# Fitting a minibinder to a bacterial tryptophan-tRNA ligase

A binder that covers a greasy patch must also deal with the charges around it. On this target, a bacterial tryptophan-tRNA ligase, the site was mostly helical, with leucines, isoleucines and phenylalanines lying among lysines, glutamates and an arginine. The chemical problem was how to bury the nonpolar surface without leaving polar groups short of water or partners.

Target sequence: MGSSYYYSSSKPGISNLLTIYSIFSDIPIAKIEKEFKGKGYKIFKEKLTQLLIEKLEPFRQKKKELENQQALLEKILENGRKRAQIIASQAMKKVRKNMGLGKI

Starting binder: MSREERALAAFVEAVKNLAEETGNEDPELDELIEELREKVSKEGFEDEDSKREQIEVYDILDKILDKAIEVIEKDDDS

Structure prediction before any mutation:
């Protein structure tokens, strides 16, 4: 018996809301329909929003971690580029000076 | 395809369909969804050399989540 009375044709997005809830909760749609039977569309939407925020929070924390790691890496690489650029510039000055002095 | 990649694909498909069915279609949402699909399906997405791309994916996910919440909260109840 998979039908749900809260599953109404006047609420055209409800199938997709159930799909989203099922994906993030790992609960079958039929069980979700039973859990929310009689509770109304507004309560379901509020719970879905809370679920989305909770399940995406680890991704947001991972983003912050990666951003911090990338900022540190960029500082390390920039310092390395600056050091390499100084060495190359000094070497190029010596090459240019030698060519200007070498009138062969 | 990993379980996480399948879940993300199903999520963005459901968000897109929700926006269409509730009259909240948004070209920016469509672009974000297509960009997410492309970046997640690339080989090497989860390795260390793809951290910059992973940051971009999570940024896109934040934007898609914000739009999904807007669609969920402002559907045809008004």
């Amino acid at each position: 018996m998979g039908s749900s009375y809260y599953y109404s044709s006047s609420k055209p997005g409800i199938s997709n809301l159930l799909t989203i809830y099922s994906i993030f909760s790992d609960i079958p749609i039929a069980k979700i329909e039973k859990e929310f039977k009689g509770k109304g569309y507004k309560i379901f939407k509020e719970k879905l929003t809370q679920l989305l925020i909770e399940k995406l929070e680890p991704f947001r924390q991972k983003k912050k971690e990666l951003e911090n790691q990338q900022a540190l890496l960029e500082k390390i690489l920039e310092n390395g580029r600056k050091r390499a650029q100084i060495i190359a510039s000094q070497a190029m000055k010596k090459v240019r000076k030698n060519m200007g002095l070498g009138k062969i | 395809m990993s379980r996480e990649e399948r879940a993300l694909a199903a999520f963005v498909e459901a968000v897109k369909n929700l926006a269409e069915e509730t009259g909240n279609e948004d070209p920016e949402l469509d672009e974000l969804i297509e960009e997410l699909r492309e970046k997640v399906s690339k080989e090497g997405f989860e390795d260390e050399d793809s951290k910059r791309e992973q940051i971009e994916v999570y940024d896109i996910l934040d934007k898609i989540l914000d739009k999904a919440i807007e669609v969920i909260e402002k559907d045809d109840d008004s």

The 78-residue minibinder met the site mainly through helices 1 and 3. Each candidate carried one edit to the reference, meaning the best design up to that point. All structures and binding outcomes here were computational predictions, and none came from an assay.

## 1. D75G

Binder D75, on helix 3, lay against target Y41 and hydrogen-bonded to it. My read of the prediction for D75G was probably no real difference in affinity, so the reference stayed. Glycine gave up both interactions and only grazed target K45. The bond to Y41 seemed dispensable, perhaps because water could satisfy the same groups.

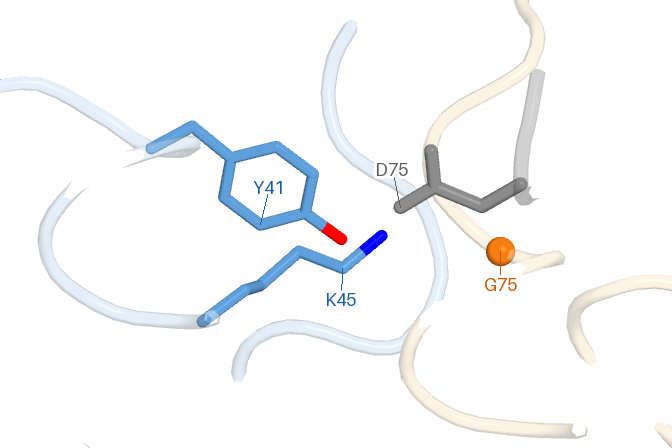
D75G near target Y41 and K45, with the old side chain in gray, the new one in orange and target residues in blue. Only one of the repeated predictions is pictured each time, with dashes for its possible hydrogen bonds; the discussion ignores those that don't recur across predictions.

## 2. E21T

On helix 1, binder E21 touched target P12 and hydrogen-bonded to N16. With E21T, predicted binding was comparable, and the edit was set aside. Threonine lost P12 but kept a bond to N16, suggesting that a short, neutral polar group could do this job. Elsewhere, binder L18 gained contact with target N16, while binder F11 lost target I20.

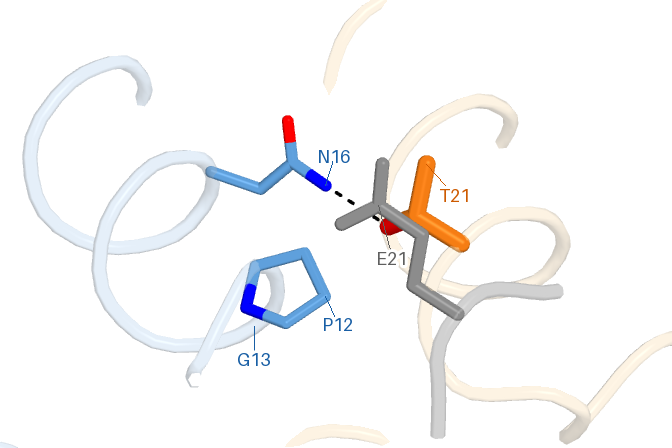
E21T with target P12, G13 and N16.

## 3. L65R

Binder L65, on helix 3, rested on target L52 and L56. The prediction placed L65R above the reference, and this candidate took over.

Arginine kept the contact with L56, while binder F11 picked up target L52. Binder E21 also reached target G13, and binder I55 lost target Q70. Arginine's hydrocarbon stem may have replaced part of the leucine while its tip stayed near water. That tip sat close to the positive target R60, however, so the contacts did not fully explain the gain.

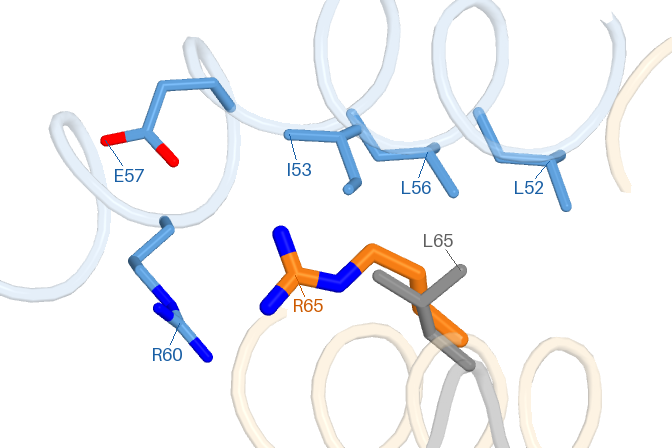
L65R among target L52, I53, L56, E57 and R60.

## 4. I72V

Further along helix 3, binder I72 contacted target L17, K45 and L48 and made a backbone hydrogen bond with K45. I72V severely undermined the predicted interaction and was dropped. The variant could not be placed reliably on the target, leaving no new contacts to interpret. Valine is just one carbon smaller, so this position may have needed a side chain with enough reach to meet the target's nonpolar surface.

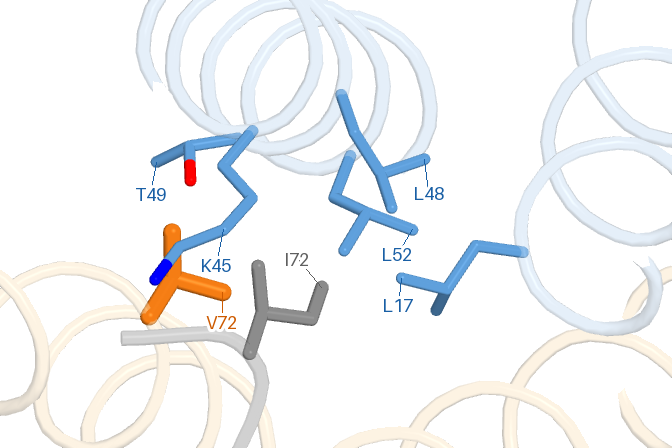
I72V with target L17, K45, L48, T49 and L52.

## 5. A14L

Binder A14, on helix 1, sat against target T19 and I20. For A14L, the prediction read as a probable loss in affinity, and alanine stayed.

Leucine touched the same residues. Binder L8 reached target F59 and binder E73 gained a backbone hydrogen bond with target K45, but binder E21 lost its packing and hydrogen bond at target G13. I inferred that extra bulk in a close-fitting spot had nudged the helix out of place.

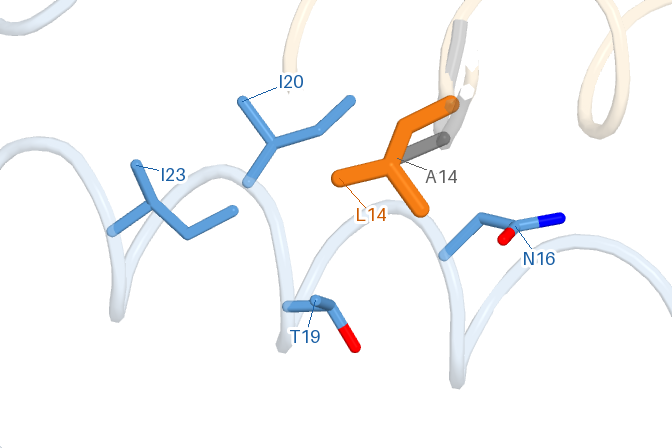
A14L beside target N16, T19, I20 and I23.

## 6. S78P

The binder's last residue, S78, lay in a loop and only brushed target K11. Binding with S78P was predicted to be much the same, leaving the reference unchanged. Proline made equally faint contact, and binder E21 slipped off target G13. Stiffening the very end of the chain probably had little to offer.

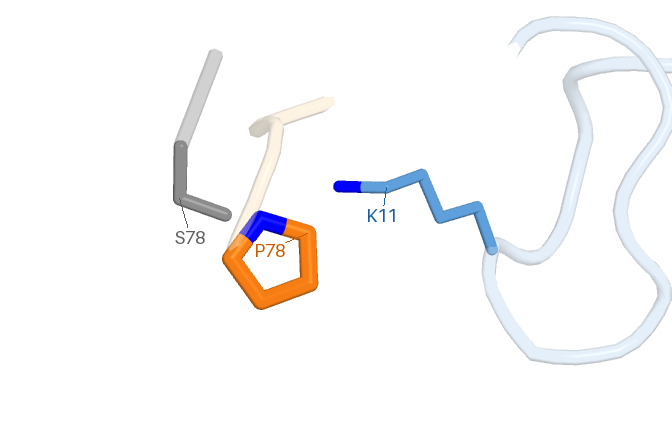
S78P near target K11.

## 7. N17L

Binder N17, on helix 1, made only glancing contact with target N16. N17L landed far below the reference in predicted binding and was discarded. No trustworthy bound structure emerged, and the old contact was too faint to explain such a drop. A nonpolar side chain here might have disturbed the binder's own packing or favored another way of docking, but both ideas were speculation.

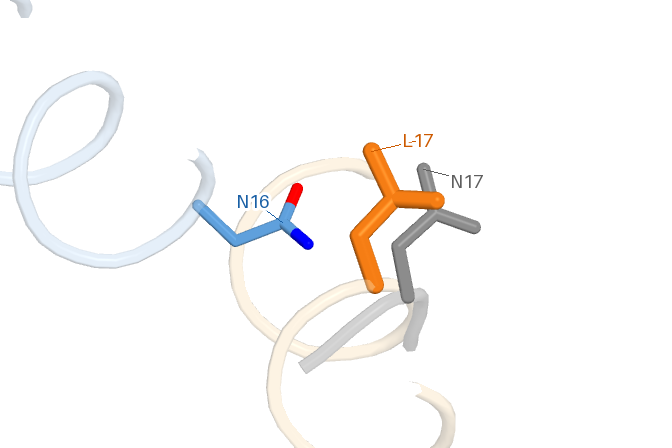
N17L near target N16, with the variant laid onto the earlier design's pose.

## 8. R3Y

At the start of helix 1, binder R3 formed a salt bridge with target D26. R3Y left the predicted interaction essentially undisturbed and was not carried forward. Tyrosine gave up the charge pair and just skimmed target I23 and D26. Exposed salt bridges often contribute little because both partners are well hydrated on their own, which may have been the case here.

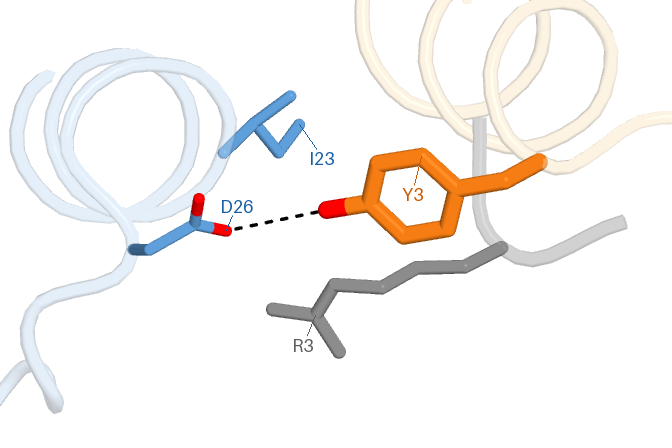
R3Y with target I23 and D26.

## 9. L18Y

Binder L18, on helix 1, lay over target G13 and L17. I read the prediction for L18Y as a probable gain in affinity, and it joined L65R in the reference.

Tyrosine kept both contacts and added a hydrogen bond to target K45. Binder T22, I55 and D62 gained packing against target P12, Q70 and R60, respectively, while binder D75 lost its links to target Y41 and K45. The likely advantage was a ring that covered nonpolar surface while carrying a hydroxyl out to a polar partner.

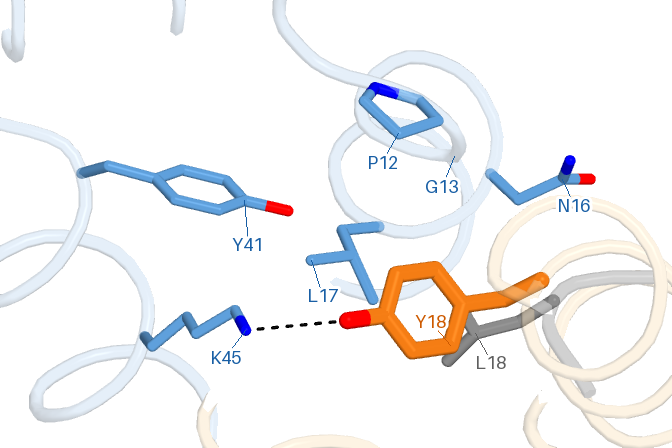
L18Y among target P12, G13, N16, L17, Y41 and K45.

## 10. D62L

On helix 3, binder D62 leaned on target R60 and formed a salt bridge with it. With D62L, binding was expected to be better, and this candidate became the reference.

Leucine still lay against R60, without the charge pair. Binder L61 now met target L56 and binder R65 reached target L52, although binder I72 lost target L48. Leucine probably suited the arginine's hydrocarbon stem and cost less to pull out of water than a carboxylate. Its stronger preference for helices may also have helped.

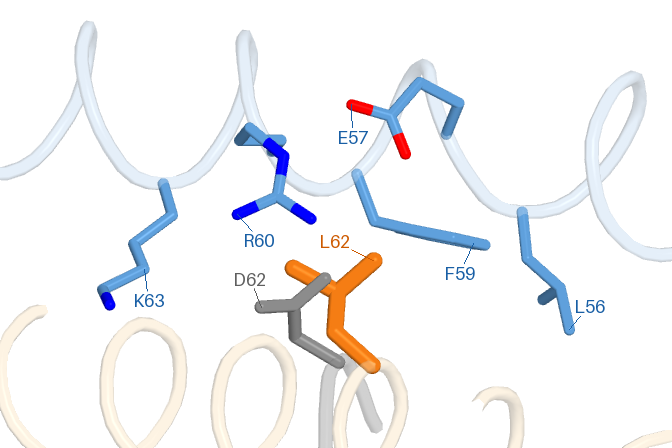
D62L with target L56, E57, F59, R60 and K63.

## 11. D76M

Binder D76, in the terminal loop, was only marginally in touch with target K42 and K45. The prediction put D76M level with the reference, so aspartate remained. Methionine settled against target K45 and E46, while binder I72 regained target L48 but lost its backbone bond with K45. These changes may have cancelled, or packing from a mobile tail may have been worth little.

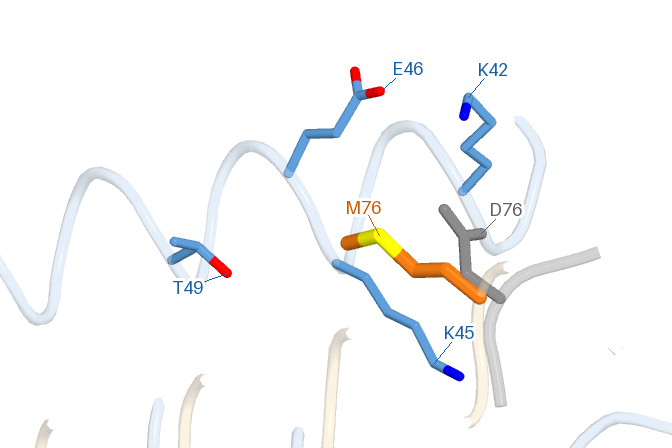
D76M near target K42, K45, E46 and T49.

## 12. A14S

In this reference, binder A14 touched target N16, T19 and I20. A14S neither reinforced nor undermined the modelled interaction, and it was not kept. Serine held on to N16 and I20 but not T19, and binder I72 recovered target L48. Together with the leucine result, this suggested that small size mattered more than polarity at position 14.

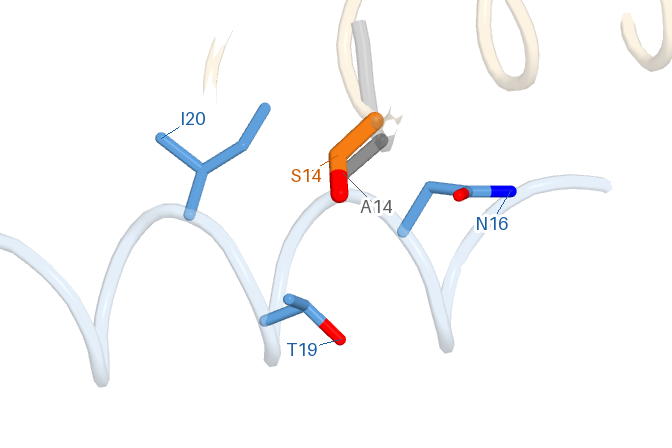
A14S against target N16, T19 and I20.

## 13. E48G

Early in helix 3, binder E48 contacted target Q70 and hydrogen-bonded to it. My read on E48G was probably no real change in predicted affinity, and the reference stood. Glycine had no consistent target partner, though binder K51 gained contact with target Q69. This looked like another polar interaction at the rim that the complex could spare.

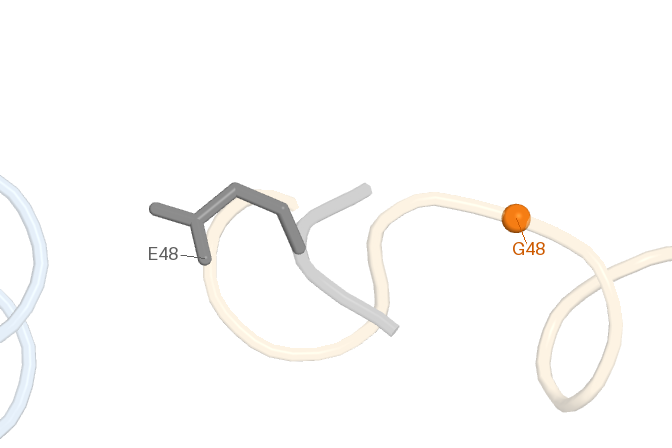
E48G, with the old binder laid onto the new pose and no target residue close enough to draw.

## 14. I72M

Binder I72 now touched target L17 and K45 and retained its backbone bond with K45. Under I72M, predicted binding was comparable, so isoleucine stayed.

Methionine preserved those interactions and reached target L48 too. Binder D75 recovered its hydrogen bond to target Y41, while binder Y18 lost its bond to K45. Methionine and valine were tried in different references, but the contrast fitted a need for length rather than branching. It also hinted that the Y18 hydrogen bond could be traded away.

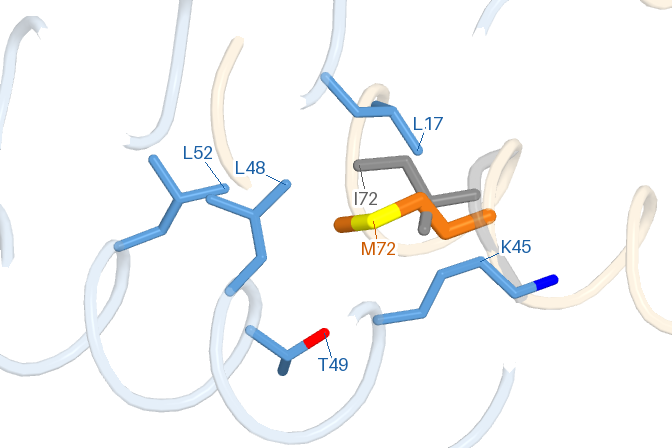
I72M with target L17, K45, L48, T49 and L52.

## 15. A7V

Binder A7, on helix 1, sat at the fringe of target I23. A7V came out even with the reference in the prediction and was not adopted. Valine made similarly slight contact, so its extra carbons apparently buried little more of the target.

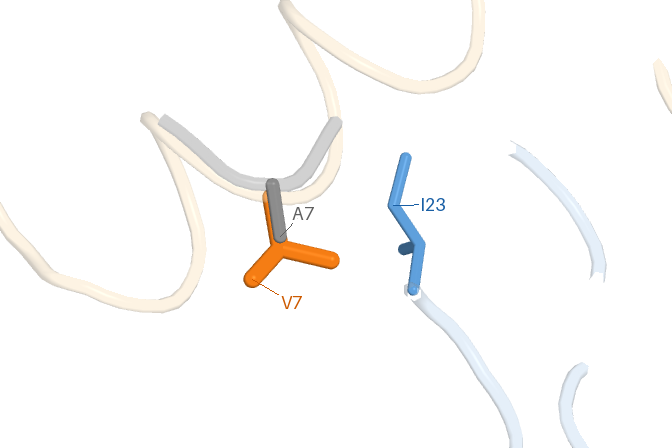
A7V near target I23.

## 16. I69S

Binder I69, on helix 3, covered target T49, L52 and I53. I69S left the computed interaction about as it was, and the reference was retained.

Serine touched only T49, but binder R65 extended to target I53 and binder I72 reached target L48 and T49. Binder A14 lost target T19. The neighbors on helix 3 may have covered enough of the vacated surface to compensate.

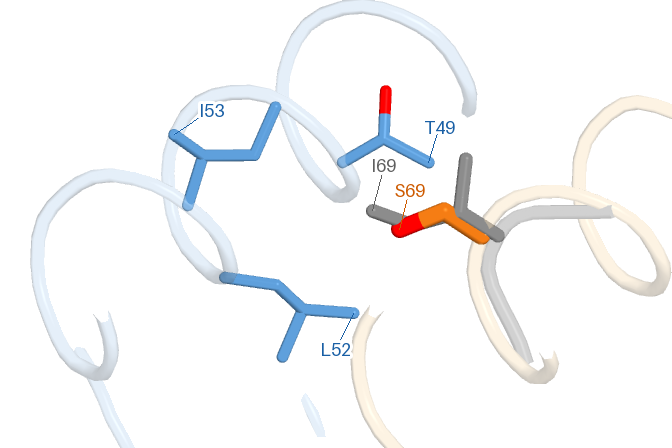
I69S with target T49, L52 and I53.

## What the predictions favored

The best design overall carried L18Y/D62L/L65R. It ranked far above the start in predicted binding, with a confidently modelled interface.

Final binder: MSREERALAAFVEAVKNYAEETGNEDPELDELIEELREKVSKEGFEDEDSKREQIEVYDILLKIRDKAIEVIEKDDDS

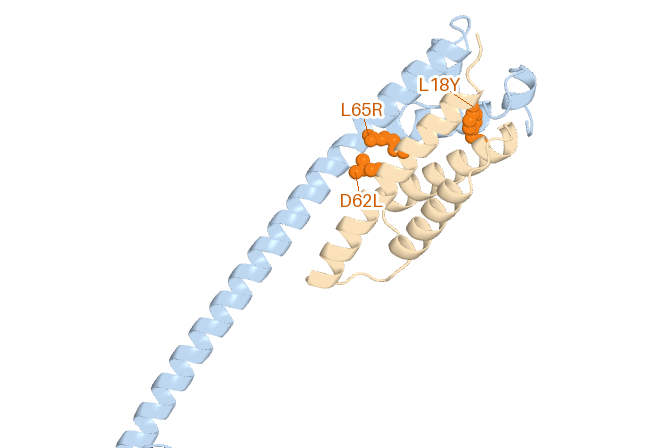
The whole final complex, with the target in pale blue, the binder in pale orange and side chains that differ from the start as orange spheres.

On helix 1, the predictions favored a small residue at binder position 14, against target N16, T19 and I20, and tyrosine at 18, over target G13 and L17 and within reach of K45.

On helix 3, they favored leucine over aspartate at binder position 62, beside target R60. Arginine suited position 65, where in the final model it lay on target L52 and L56 and formed a salt bridge with E57. Position 72 appeared to need a nonpolar side chain with the reach of isoleucine or methionine.

Binder F11 and Y58 also made broad contacts, F11 with target I20, F24, L52 and L56, and Y58 with target F59, K62, K63 and L66. Neither was edited, so their importance was inferred from structure alone. Binder positions 3, 7, 21, 48, 69, 75, 76 and 78 each tolerated the substitution tried.

The predictions argued against bulk at binder position 14, shortening 72 to valine and placing leucine at 17. More broadly, they favored well-fitted nonpolar packing, with polar tips able to reach a partner, over preserving every salt bridge and hydrogen bond.